What the Bacillus DUF1510 domain asks of an antibody: substitutions at the paratope, round by round

Target, a DUF1510 domain-containing protein from Bacillus (possibly just one domain of it): MVKTNGNENKEEEKTVSQEKDLQTNPSWKPIGTEQGAKPEMKFKEGTIDWSEMKKAISYAVDVPESQLIFDFIGNNGNNKAYGNVRDKQNNKKYKVNIDWVENQGWKPASVQVVK
Starting binder, an antibody Fv with its heavy and light variable domains: VH: QVQLVQSGAEVKKPGSSVKVSCKASGGNFSDYGFGWVRQAPGQGLEWVGSVRAYDDYTNYARKFQGRVTITADKSSNIAYMELTSLRFEDTAVYYCARLDNVEDEDGQTYSGHLLDVWGQGTTVTVSS VL: QSALTQPPSASGSPGQSVTISCTGTYNDDELMKNVSWYQQHAGKVPKLMIFEASKRPSGVPDRFSGSKSGNTASLTVSGLQAEDEADYYCSSYDVYAFGKVFGGGTKLTVL

Co-folded model of the target and the binder:
């Protein structure tokens, strides 16, 4: 069956600074996955879930993983997760939401700069 | 078995500093974070902050920013909390606790911010 | 001021069920999904009872259960026993404060 998800194509305009530095990006794509249809939602260092969540968060903020401090990655329900991360170089803080796309991995949903 | 043993009670004057130690035994000290929670007499639990022993990154509650320093000494397996410019309202029991991932009966793991092992507490009294 | 609000007290008789609430001061889905509950007997250190709103660590009796609905997380103690008399604290990670927060605590009395 063709994976047609028309809802993915409801691109929001970039909402930069309209409400508290929240950003979305219609060009974001799922990062791919070594898992199957669903993630296992393991929030433990060393798991494939953890590795893939870090990759998606890094992609969302456009900052290499090695330059980020991952202060928290947590469950956001229904194959959703979020992270609080800091950029080591400028101490900029982010809240990042990521959503799972079946068989395709985590896709950034939003990035918010946290004061 | 991980155990956290804290330093003894302290009586301090306003304006001074206190440094509380938290010695971890058992487990692998460098794999964990260590949090500090205080409880004033008759009051509830209050987050002070934490350090991650594996990368030395800290988190300080805004109320304590600028007055608290939390460190981890991997060579001795001791975490420390130092609080400066002490005030009467800093009188409390100060607990250290390990920040760890916890598994439920089904193996589901929650990351990084659960206080699963607690020290016995250190009473700090600020008195003139 | 804490982002989590609890009633200061709750009570029940042995064998009954008691529910303790923990309400966010703002509506934040992440706040409620990651609630943990701690039990503290008088003069003792706290003990983790519930995490991720509804999950129970190994060794915690199953008469302790957690749930959430909307902007409120709840701890329910069923089959109430005298030993359940303690203070109960909810806690969560506040993504906007970049840190942990505790509710004010609820003193549970077993009548």
């Amino acid at each position: 069956m063709v994976k047609t998800n028309g809802n993915e194509n409801k691109e929001e305009e970039k909402t930069v600074s309209q409400e508290k530095d929240l950003q979305t990006n219609p060009s974001w794509k799922p990062i791919g996955t070594e898992q199957g249809a669903k993630p296992e939602m393991k929030f433990k260092e060393g798991t494939i879930d953890w590795s893939e969540m870090k990759k998606a968060i890094s992609y969302a903020v456009d900052v290499p993983e090695s330059q980020l401090i991952f202060d928290f990655i947590g469950n956001n329900g229904n194959n959703k997760a979020y992270g609080n991360v800091r950029d080591k170089q400028n101490n900029k803080k982010y809240k990042v939401n990521i959503d799972w796309v079946e068989n395709q991995g985590w896709k950034p949903a939003s990035v918010q700069v946290v004061k | 078995q991980v155990q956290l043993v804290q330093s003894g009670a302290e009586v301090k004057k306003p304006g001074s500093s206190v440094k509380v130690s938290c010695k971890a035994s058992g487990g692998n000290f460098s794999d964990y974070g260590f949090g500090w929670v205080r409880q004033a007499p008759g009051q509830g639990l209050e987050w002070v902050g934490s350090v991650r022993a594996y990368d030395d990154y800290t988190n300080y509650a805004r109320k304590f920013q600028g007055r608290v320093t939390i460190t981890a000494d991997k060579s001795s397996n001791i975490a420390y909390m130092e609080l400066t410019s002490l005030r009467f309202e800093d009188t409390a029991v100060y607990y250290c606790a390990r920040l760890d991932n916890v598994e439920d009966e089904d193996g589901q793991t929650y990351s990084g911010h659960l206080l699963d092992v607690w020290g016995q507490g250190t009473t700090v009294t600020v008195s003139s | 001021q804490s982002a989590l609000t609890q009633p200061p007290s709750a009570s029940g008789s042995p064998g009954q069920s008691v529910t303790i609430s923990c309400t966010g001061t703002y509506n934040d889905d992440e706040l409620m999904k990651n609630v943990s509950w701690y039990q503290q007997h008088a003069g003792k250190v706290p003990k983790l009872m519930i995490f991720e709103a509804s999950k129970r660590p190994s060794g915690v009796p199953d008469r302790f259960s957690g749930s959430k609905s909307g902007n409120t997380a709840s701890l329910t103690v069923s089959g109430l026993q005298a030993e359940d008399e303690a203070d109960y604290y909810c806690s969560s990670y506040d993504v906007y404060a970049f840190g942990k927060v505790f509710g004010g605590g609820t003193k549970l009395t077993v009548l």

Nobody has measured binding here: the structures are models, and every outcome below is a computed prediction. Residues are numbered straight along each chain as shown, not by an antibody scheme. Binder residues are marked heavy or light, and the rest are marked as the target's.

The modelled site is a strand-rich face of the target, built around F70 to N77, Y82 to R86 and K93 to N97, with a loop at M41 to E45 alongside. It mixes exposed aromatics (F43, F72), polar side chains (N75, N76, N84) and many positive charges (K44, R86, K88, K93, K95). In the starting model, heavy R52 bonded to the backbone of target F70, light E30 formed a salt bridge with target K95, and light F98 lay across target D71, N84, V85, R86, K93 and V114. Each round below changed the parent, meaning the best design up to that point.

1. The first substitution was heavy T109R, in CDR-H3. Predicted affinity after it stood far below that of the parent, which was kept. The original T109 packed against target K44. With arginine there, the model could no longer place the binder with any confidence, so there are no new contacts to read. A likely reason is charge: arginine brings a positive group to a spot beside a lysine.

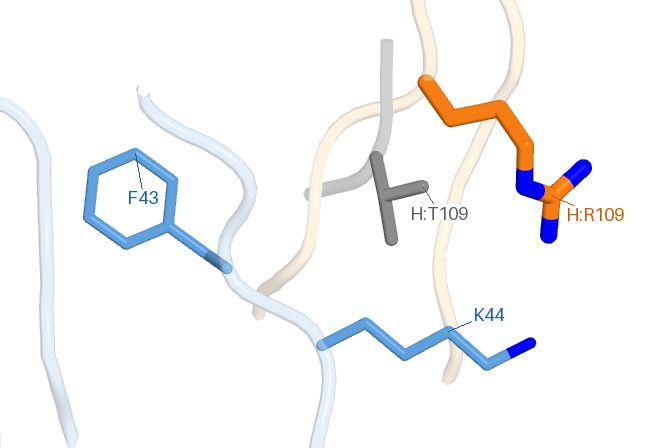
Heavy T109R with target F43 and K44; the old side chain is gray, the new one orange and the target's residues blue. The close-ups each come from a single predicted structure, whose polar contacts are dashed; the description keeps to bonds found in a majority of the models.

2. Next came light V95S, in CDR-L3. With this substitution engineered in, the target was predicted to find the binder a tighter partner, and S95 was carried forward. V95 had packed on target Y82 and K95 while its backbone bonded to target N84. S95 kept the backbone bond and the K95 contact but gave up Y82, and light E30 lost its packing on K95. The gain probably reflects polarity, since a small hydroxyl side chain suits the polar N84 and K95 better than a greasy one.

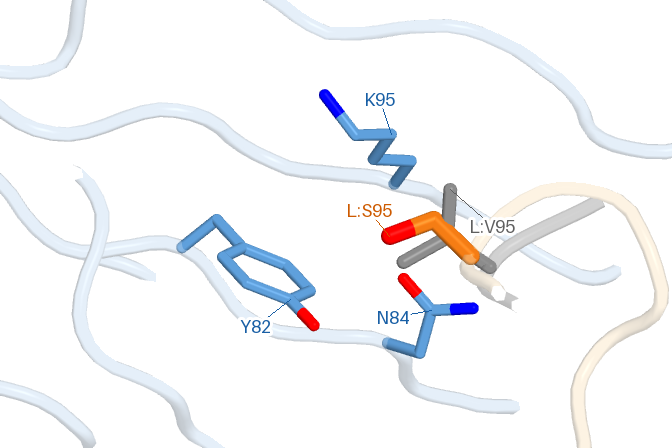
Light V95S with target Y82, N84 and K95.

3. Heavy H113K changed another CDR-H3 position. For this variant, the predicted affinity held steady, so the parent was retained. H113 packed on target F72. K113 left that ring and formed a salt bridge with target E45 instead, while light Y96 lost its contact with target K95. The new charge pair may roughly have paid for the lost packing.

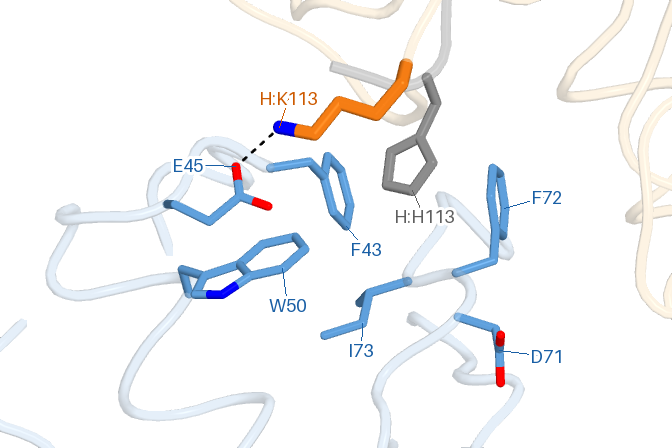
Heavy H113K with target F43, E45, W50, D71, F72 and I73.

4. This round combined heavy Y57E + T58R (CDR-H2), heavy Q108T (CDR-H3) and light F98L (CDR-L3). Predicted affinity after the four stood far below that of the parent, which stayed in place. In the parent, Y57 packed on target I69 and K88, the backbone of T58 bonded to target R86, Q108 grazed target K42, and F98 covered its broad patch from D71 to V114. The variant gave no trustworthy pose. R58 would put positive charge near target R86, which may have hurt, but nothing here separates the four.

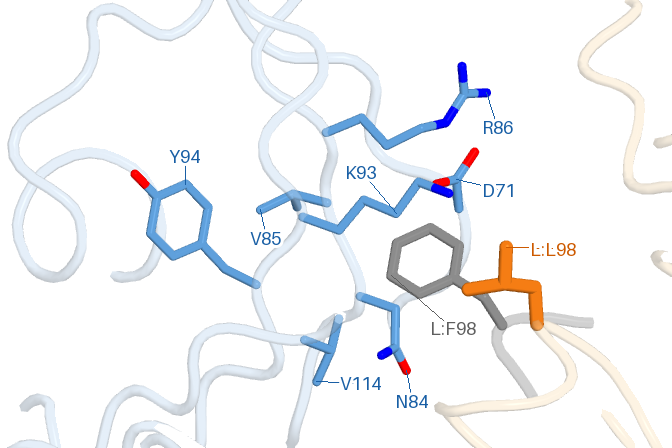
Light F98L with target D71, N84, V85, R86, K93, Y94 and V114.

5. Light S95Q returned to the CDR-L3 position of round 2. With glutamine engineered in, the target was expected to find the binder a much looser partner, and S95 stayed. Locally, Q95 looked richer: it packed on target Y82, N84 and K95, kept the backbone bond to N84 and added a second bond to it. Elsewhere, heavy T109 lost target K44, heavy S111 lost its side-chain bond to the backbone of target F43, and light Y93 lost its bond to N84. Glutamine is polar like serine but longer, so size is the likelier problem.

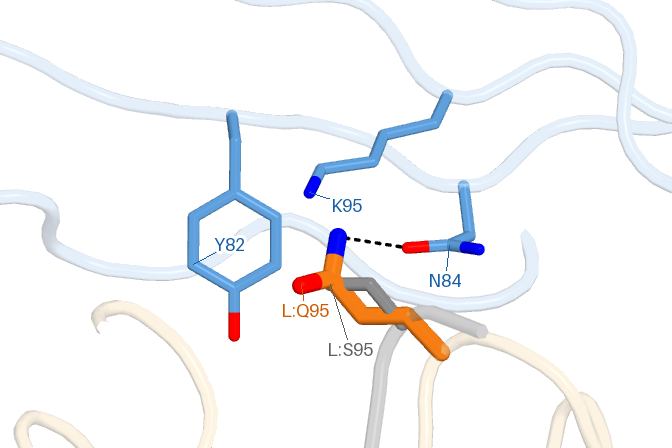
Light S95Q with target Y82, N84 and K95.

6. Four substitutions came together: heavy T58I (CDR-H2), heavy Y110N (CDR-H3), and light Y96H + F98E (CDR-L3). For this variant, the predicted affinity declined sharply, and the parent was kept. E98 gained a salt bridge with target K93 but gave up D71, N84, V85, R86 and V114. I58 lost the backbone bond to target R86, H96 lost its packing on target K95, and N110 merely brushed target F43, as Y110 had. The whole pose also moved, bringing heavy Y57 onto target D71. One charge pair was probably a poor trade for the broad aromatic contact, though the blame can't be assigned within the set.

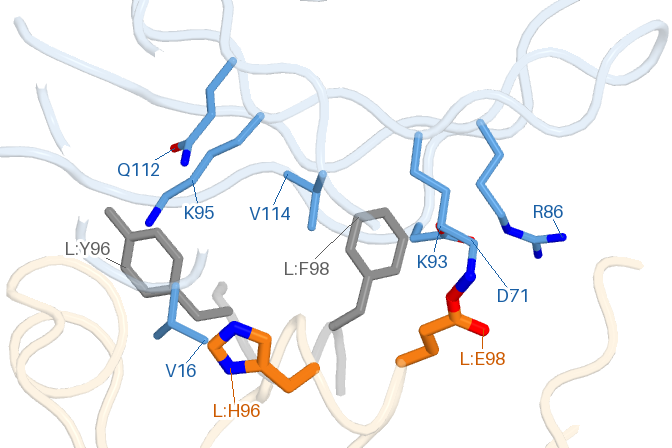
Light F98E and Y96H with target V16, D71, R86, K93, K95, Q112 and V114.

7. Light S95F put a large aromatic at the same CDR-L3 site. Predicted affinity after it stood far below that of the parent, so serine remained. F95 packed widely, on target N84, K93, Y94, K95 and V114, but the backbone bond to N84 was gone. On the heavy chain, T109 lost target K44 and S111 lost its backbone pairing with target F43. As with glutamine, the simplest inference is that the side chain was too big for this spot.

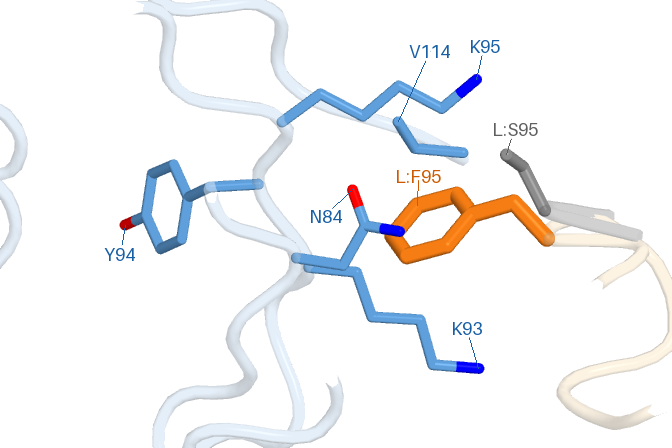
Light S95F, with the old binder laid onto the new pose, and target N84, K93, Y94, K95 and V114.

8. Light Y96F, also in CDR-L3, removed a single hydroxyl. With it engineered in, the target was predicted to find the binder a looser partner, and Y96 stayed. The tyrosine had packed on target K95. The phenylalanine left that lysine and only skimmed target Q112 and V114. Losing the polar hydroxyl may have made the residue less at home here, but the contacts give only a partial explanation.

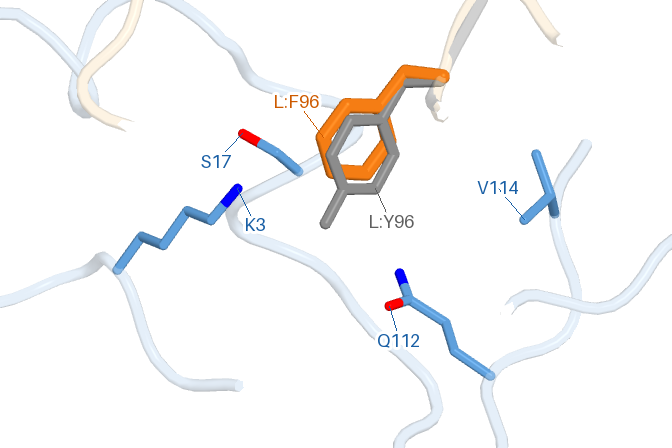
Light Y96F, with the old binder laid onto the new pose, and target K3, S17, Q112 and V114.

9. Light N34A trimmed a CDR-L1 side chain. For this variant, the predicted affinity declined, and N34 was kept. The asparagine had packed on target F72 and bonded through its side chain to the backbone of target N75. Alanine held neither contact, and heavy S111 lost its bonds to target F43 as well. The plain inference is that alanine has no polar group to replace the lost amide.

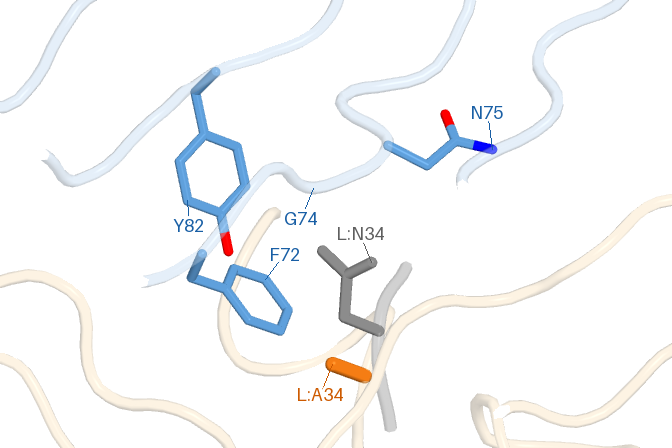
Light N34A with target F72, G74, N75 and Y82.

10. Light S95G took the CDR-L3 site down to no side chain at all. Predicted affinity after it stood below that of the parent, so serine held its place. G95 grazed target N84 and K95 without the backbone bond or the packing S95 had provided. Heavy Y57 lost target K88 and heavy S111 lost target F43, while heavy Q108 picked up target M41. Glycine probably offers too little here, lacking both the hydroxyl and the bulk.

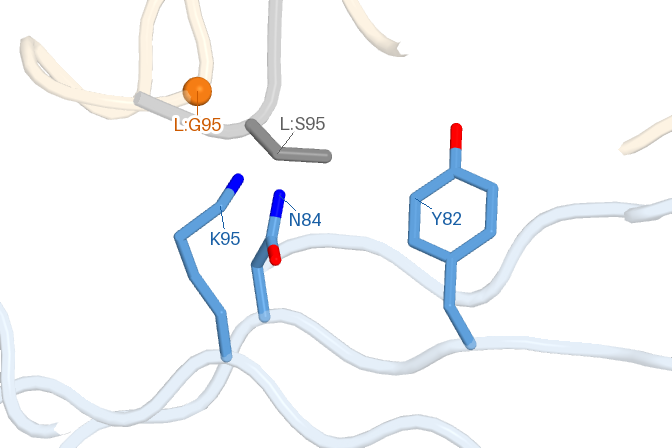
Light S95G with target Y82, N84 and K95.

11. Four light-chain substitutions were made at once: K33N + N34Q in CDR-L1 and Y96N + K100W in CDR-L3. With the set engineered in, the target was expected to find the binder a tighter partner, and all four were carried forward. N33 swapped packing on target N75 and G77 for a bond to target N76. Q34 kept F72 and the bond to the N75 backbone, and added packing on Y82. W100 reached target F72, where K100 had touched nothing. N96 gave up K95 and only brushed V114. There were losses too, including the heavy T58 backbone bond to target R86. A new aromatic against F72 is a plausible help, but the set was never split, so no member earns the credit.

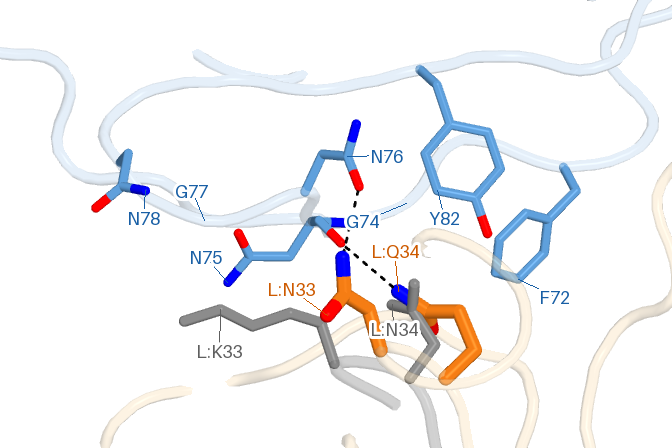
Light N34Q and K33N with target F72, G74, N75, N76, G77, N78 and Y82.

12. Light V35L changed a CDR-L1 residue next to Q34. For this variant, the predicted affinity held steady, and V35 was kept. Neither valine nor leucine touched the target, and both are greasy side chains of similar size, so a flat result is unsurprising.

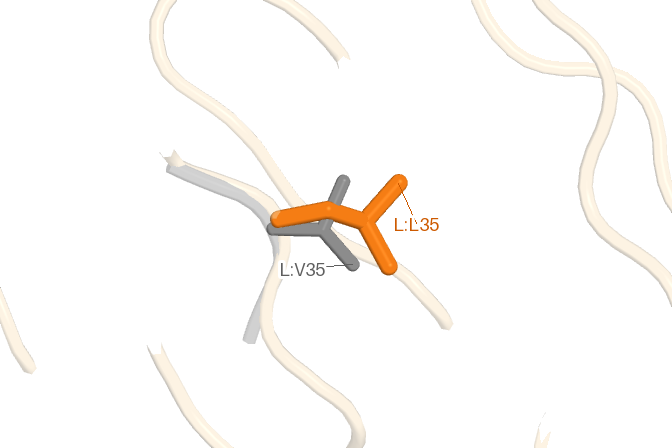
Light V35L, with no target residue close enough to be drawn.

13. This round joined heavy Y110L (CDR-H3) with light E52P (CDR-L2) and light Y93H + S95D (CDR-L3). Predicted affinity after the four stood far below that of the parent, which was retained. In the parent, E52 bonded to target N75, Y93 packed on target F72 and N84, S95 bonded to N84 and packed on K95, and Y110 brushed F43. The variant had no pose worth trusting. Proline cannot supply the charged group that E52 used, which may be part of the story, but the other three changes are tangled up with it.

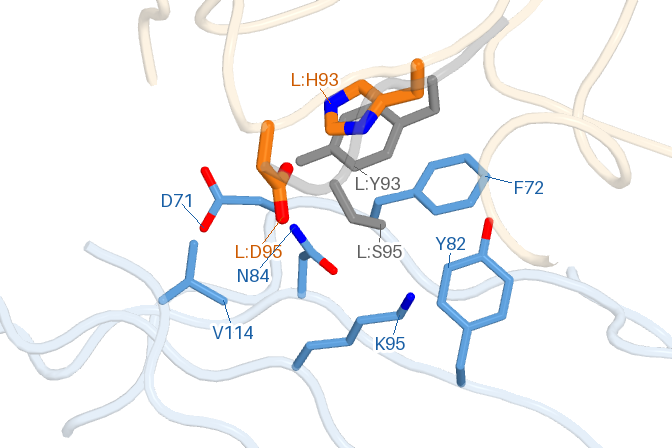
Light S95D and Y93H, laid onto the earlier design's pose, with target D71, F72, Y82, N84, K95 and V114.

14. Heavy Y57E (CDR-H2) and heavy N101G (CDR-H3) were combined with light Y93F + F98L (CDR-L3). With these engineered in, the target was predicted to find the binder a looser partner, and the parent stayed. E57 kept target I69 and gained a salt bridge with K88, but lost D71. G101 barely met target K44, where N101 had packed. F93 held F72 and N84 and added D71, while L98 let go of V85 and V114. The smaller, non-aromatic L98 may have covered its patch less well, though the four effects can't be separated.

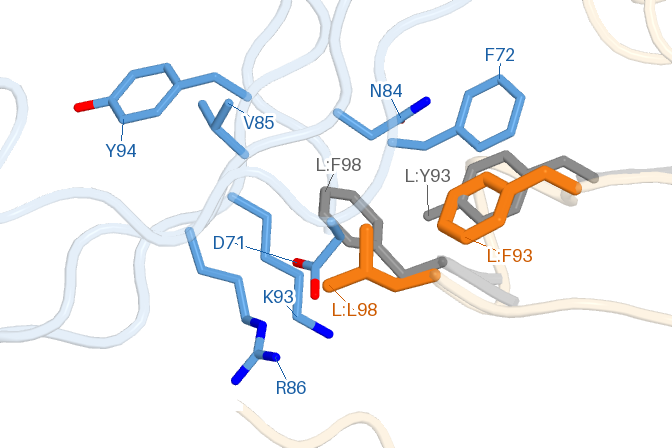
Light F98L and Y93F with target D71, F72, N84, V85, R86, K93 and Y94.

15. Heavy G112A added one methyl group in CDR-H3. For this variant, the predicted affinity improved, and A112 was carried forward. G112 had only skimmed target F72, whereas A112 packed against it. Heavy Y110 also gained target K42, and light N33 gained a bond to the backbone of target N76. A small greasy group against an aromatic ring is a sensible match.

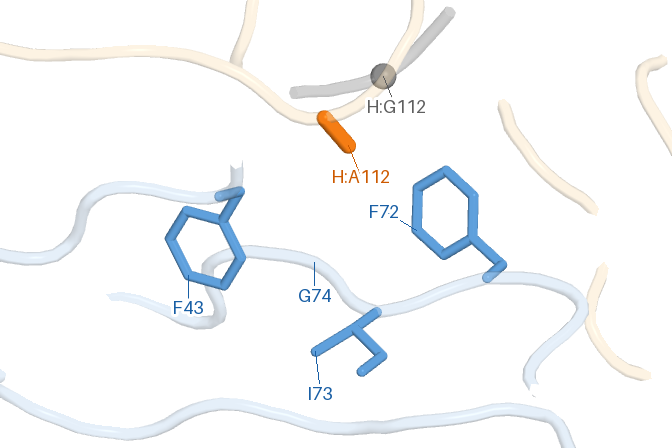
Heavy G112A with target F43, F72, I73 and G74.

16. Heavy Y54W + Y57R (CDR-H2), heavy N101R (CDR-H3) and light F98Y (CDR-L3) arrived together. Predicted affinity after them stood far below that of the parent, which was kept. W54 lost the bond to target E45, and R101 lost both the F43 backbone and K44. R57 still packed on I69 but sat near K88, where tyrosine had bonded. Y98 gained bonds to target D71 and the V85 backbone but no longer packed on R86. The pose shifted, and A112 came off F72. Two new arginines near target lysines look unfavorable, though the round doesn't isolate them.

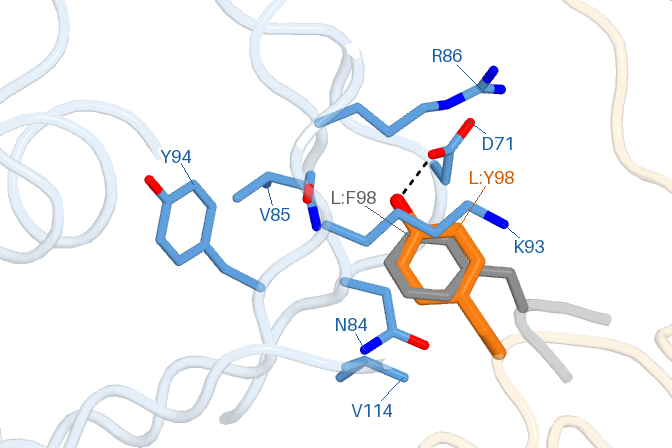
Light F98Y with target D71, N84, V85, R86, K93, Y94 and V114.

17. Heavy Y57W tested that CDR-H2 position alone. With tryptophan engineered in, the target was expected to find the binder a looser partner, and Y57 stayed. Both residues packed on target I69. The tyrosine bonded to K88, while W57 bonded to D71 and packed on it instead, and light N33 lost its bond to the N76 backbone. Tryptophan's extra bulk may be a poor fit, but the contacts alone don't settle it.

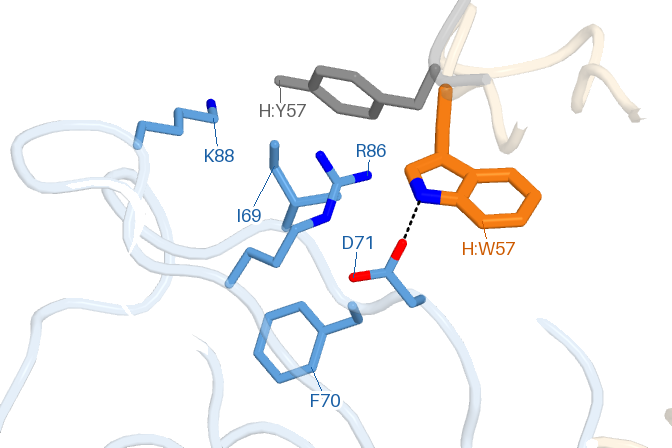
Heavy Y57W with target I69, F70, D71, R86 and K88.

The overall best was therefore the round 15 design, which carries heavy G112A and light K33N + N34Q + V95S + Y96N + K100W. Its predicted affinity is far better than the starting binder's, and its modelled interface is a confident one.

Final binder: VH: QVQLVQSGAEVKKPGSSVKVSCKASGGNFSDYGFGWVRQAPGQGLEWVGSVRAYDDYTNYARKFQGRVTITADKSSNIAYMELTSLRFEDTAVYYCARLDNVEDEDGQTYSAHLLDVWGQGTTVTVSS VL: QSALTQPPSASGSPGQSVTISCTGTYNDDELMNQVSWYQQHAGKVPKLMIFEASKRPSGVPDRFSGSKSGNTASLTVSGLQAEDEADYYCSSYDSNAFGWVFGGGTKLTVL

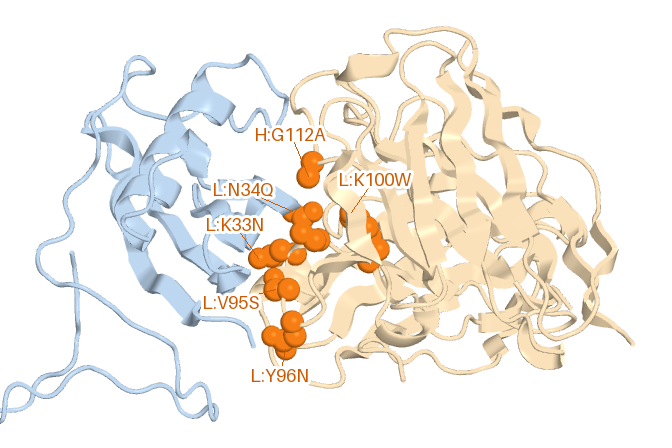
The whole final complex, with the target pale blue, the binder pale orange and the side chains that differ from the start shown as orange spheres.

What does this target want? The predictions favor a small polar residue at light 95, beside target N84 and K95. Serine beat valine, glutamine, phenylalanine and glycine there, while aspartate was only tried in a losing set. Light 34 wants an amide that can reach the N75 backbone and lie against F72: alanine lost ground, and glutamine did well as part of a set. F72 also welcomes a methyl from heavy A112 and, less certainly, the ring of light W100.

Heavy 57 favors tyrosine over tryptophan, and glutamate and arginine appeared there only in losing sets. Light F98 covers the widest patch. Leucine, glutamate and tyrosine all came in losing sets, so keeping phenylalanine is the cautious choice, not a proven one. Light 96 is less clear: phenylalanine was worse than tyrosine, yet asparagine sat in a winning set. The acids at light 28 and 30 pair with target K95 and were never varied, so they are best left alone.

Avoid adding positive charge beside target K44, as heavy T109R did. The lysine at heavy 113 was tolerated, but it had target E45 to pair with. Avoid bulk at light 95, too. Finally, don't judge a substitution by its local contacts alone: glutamine and phenylalanine at light 95 both touched more of the target than serine did, and both were predicted to bind far worse.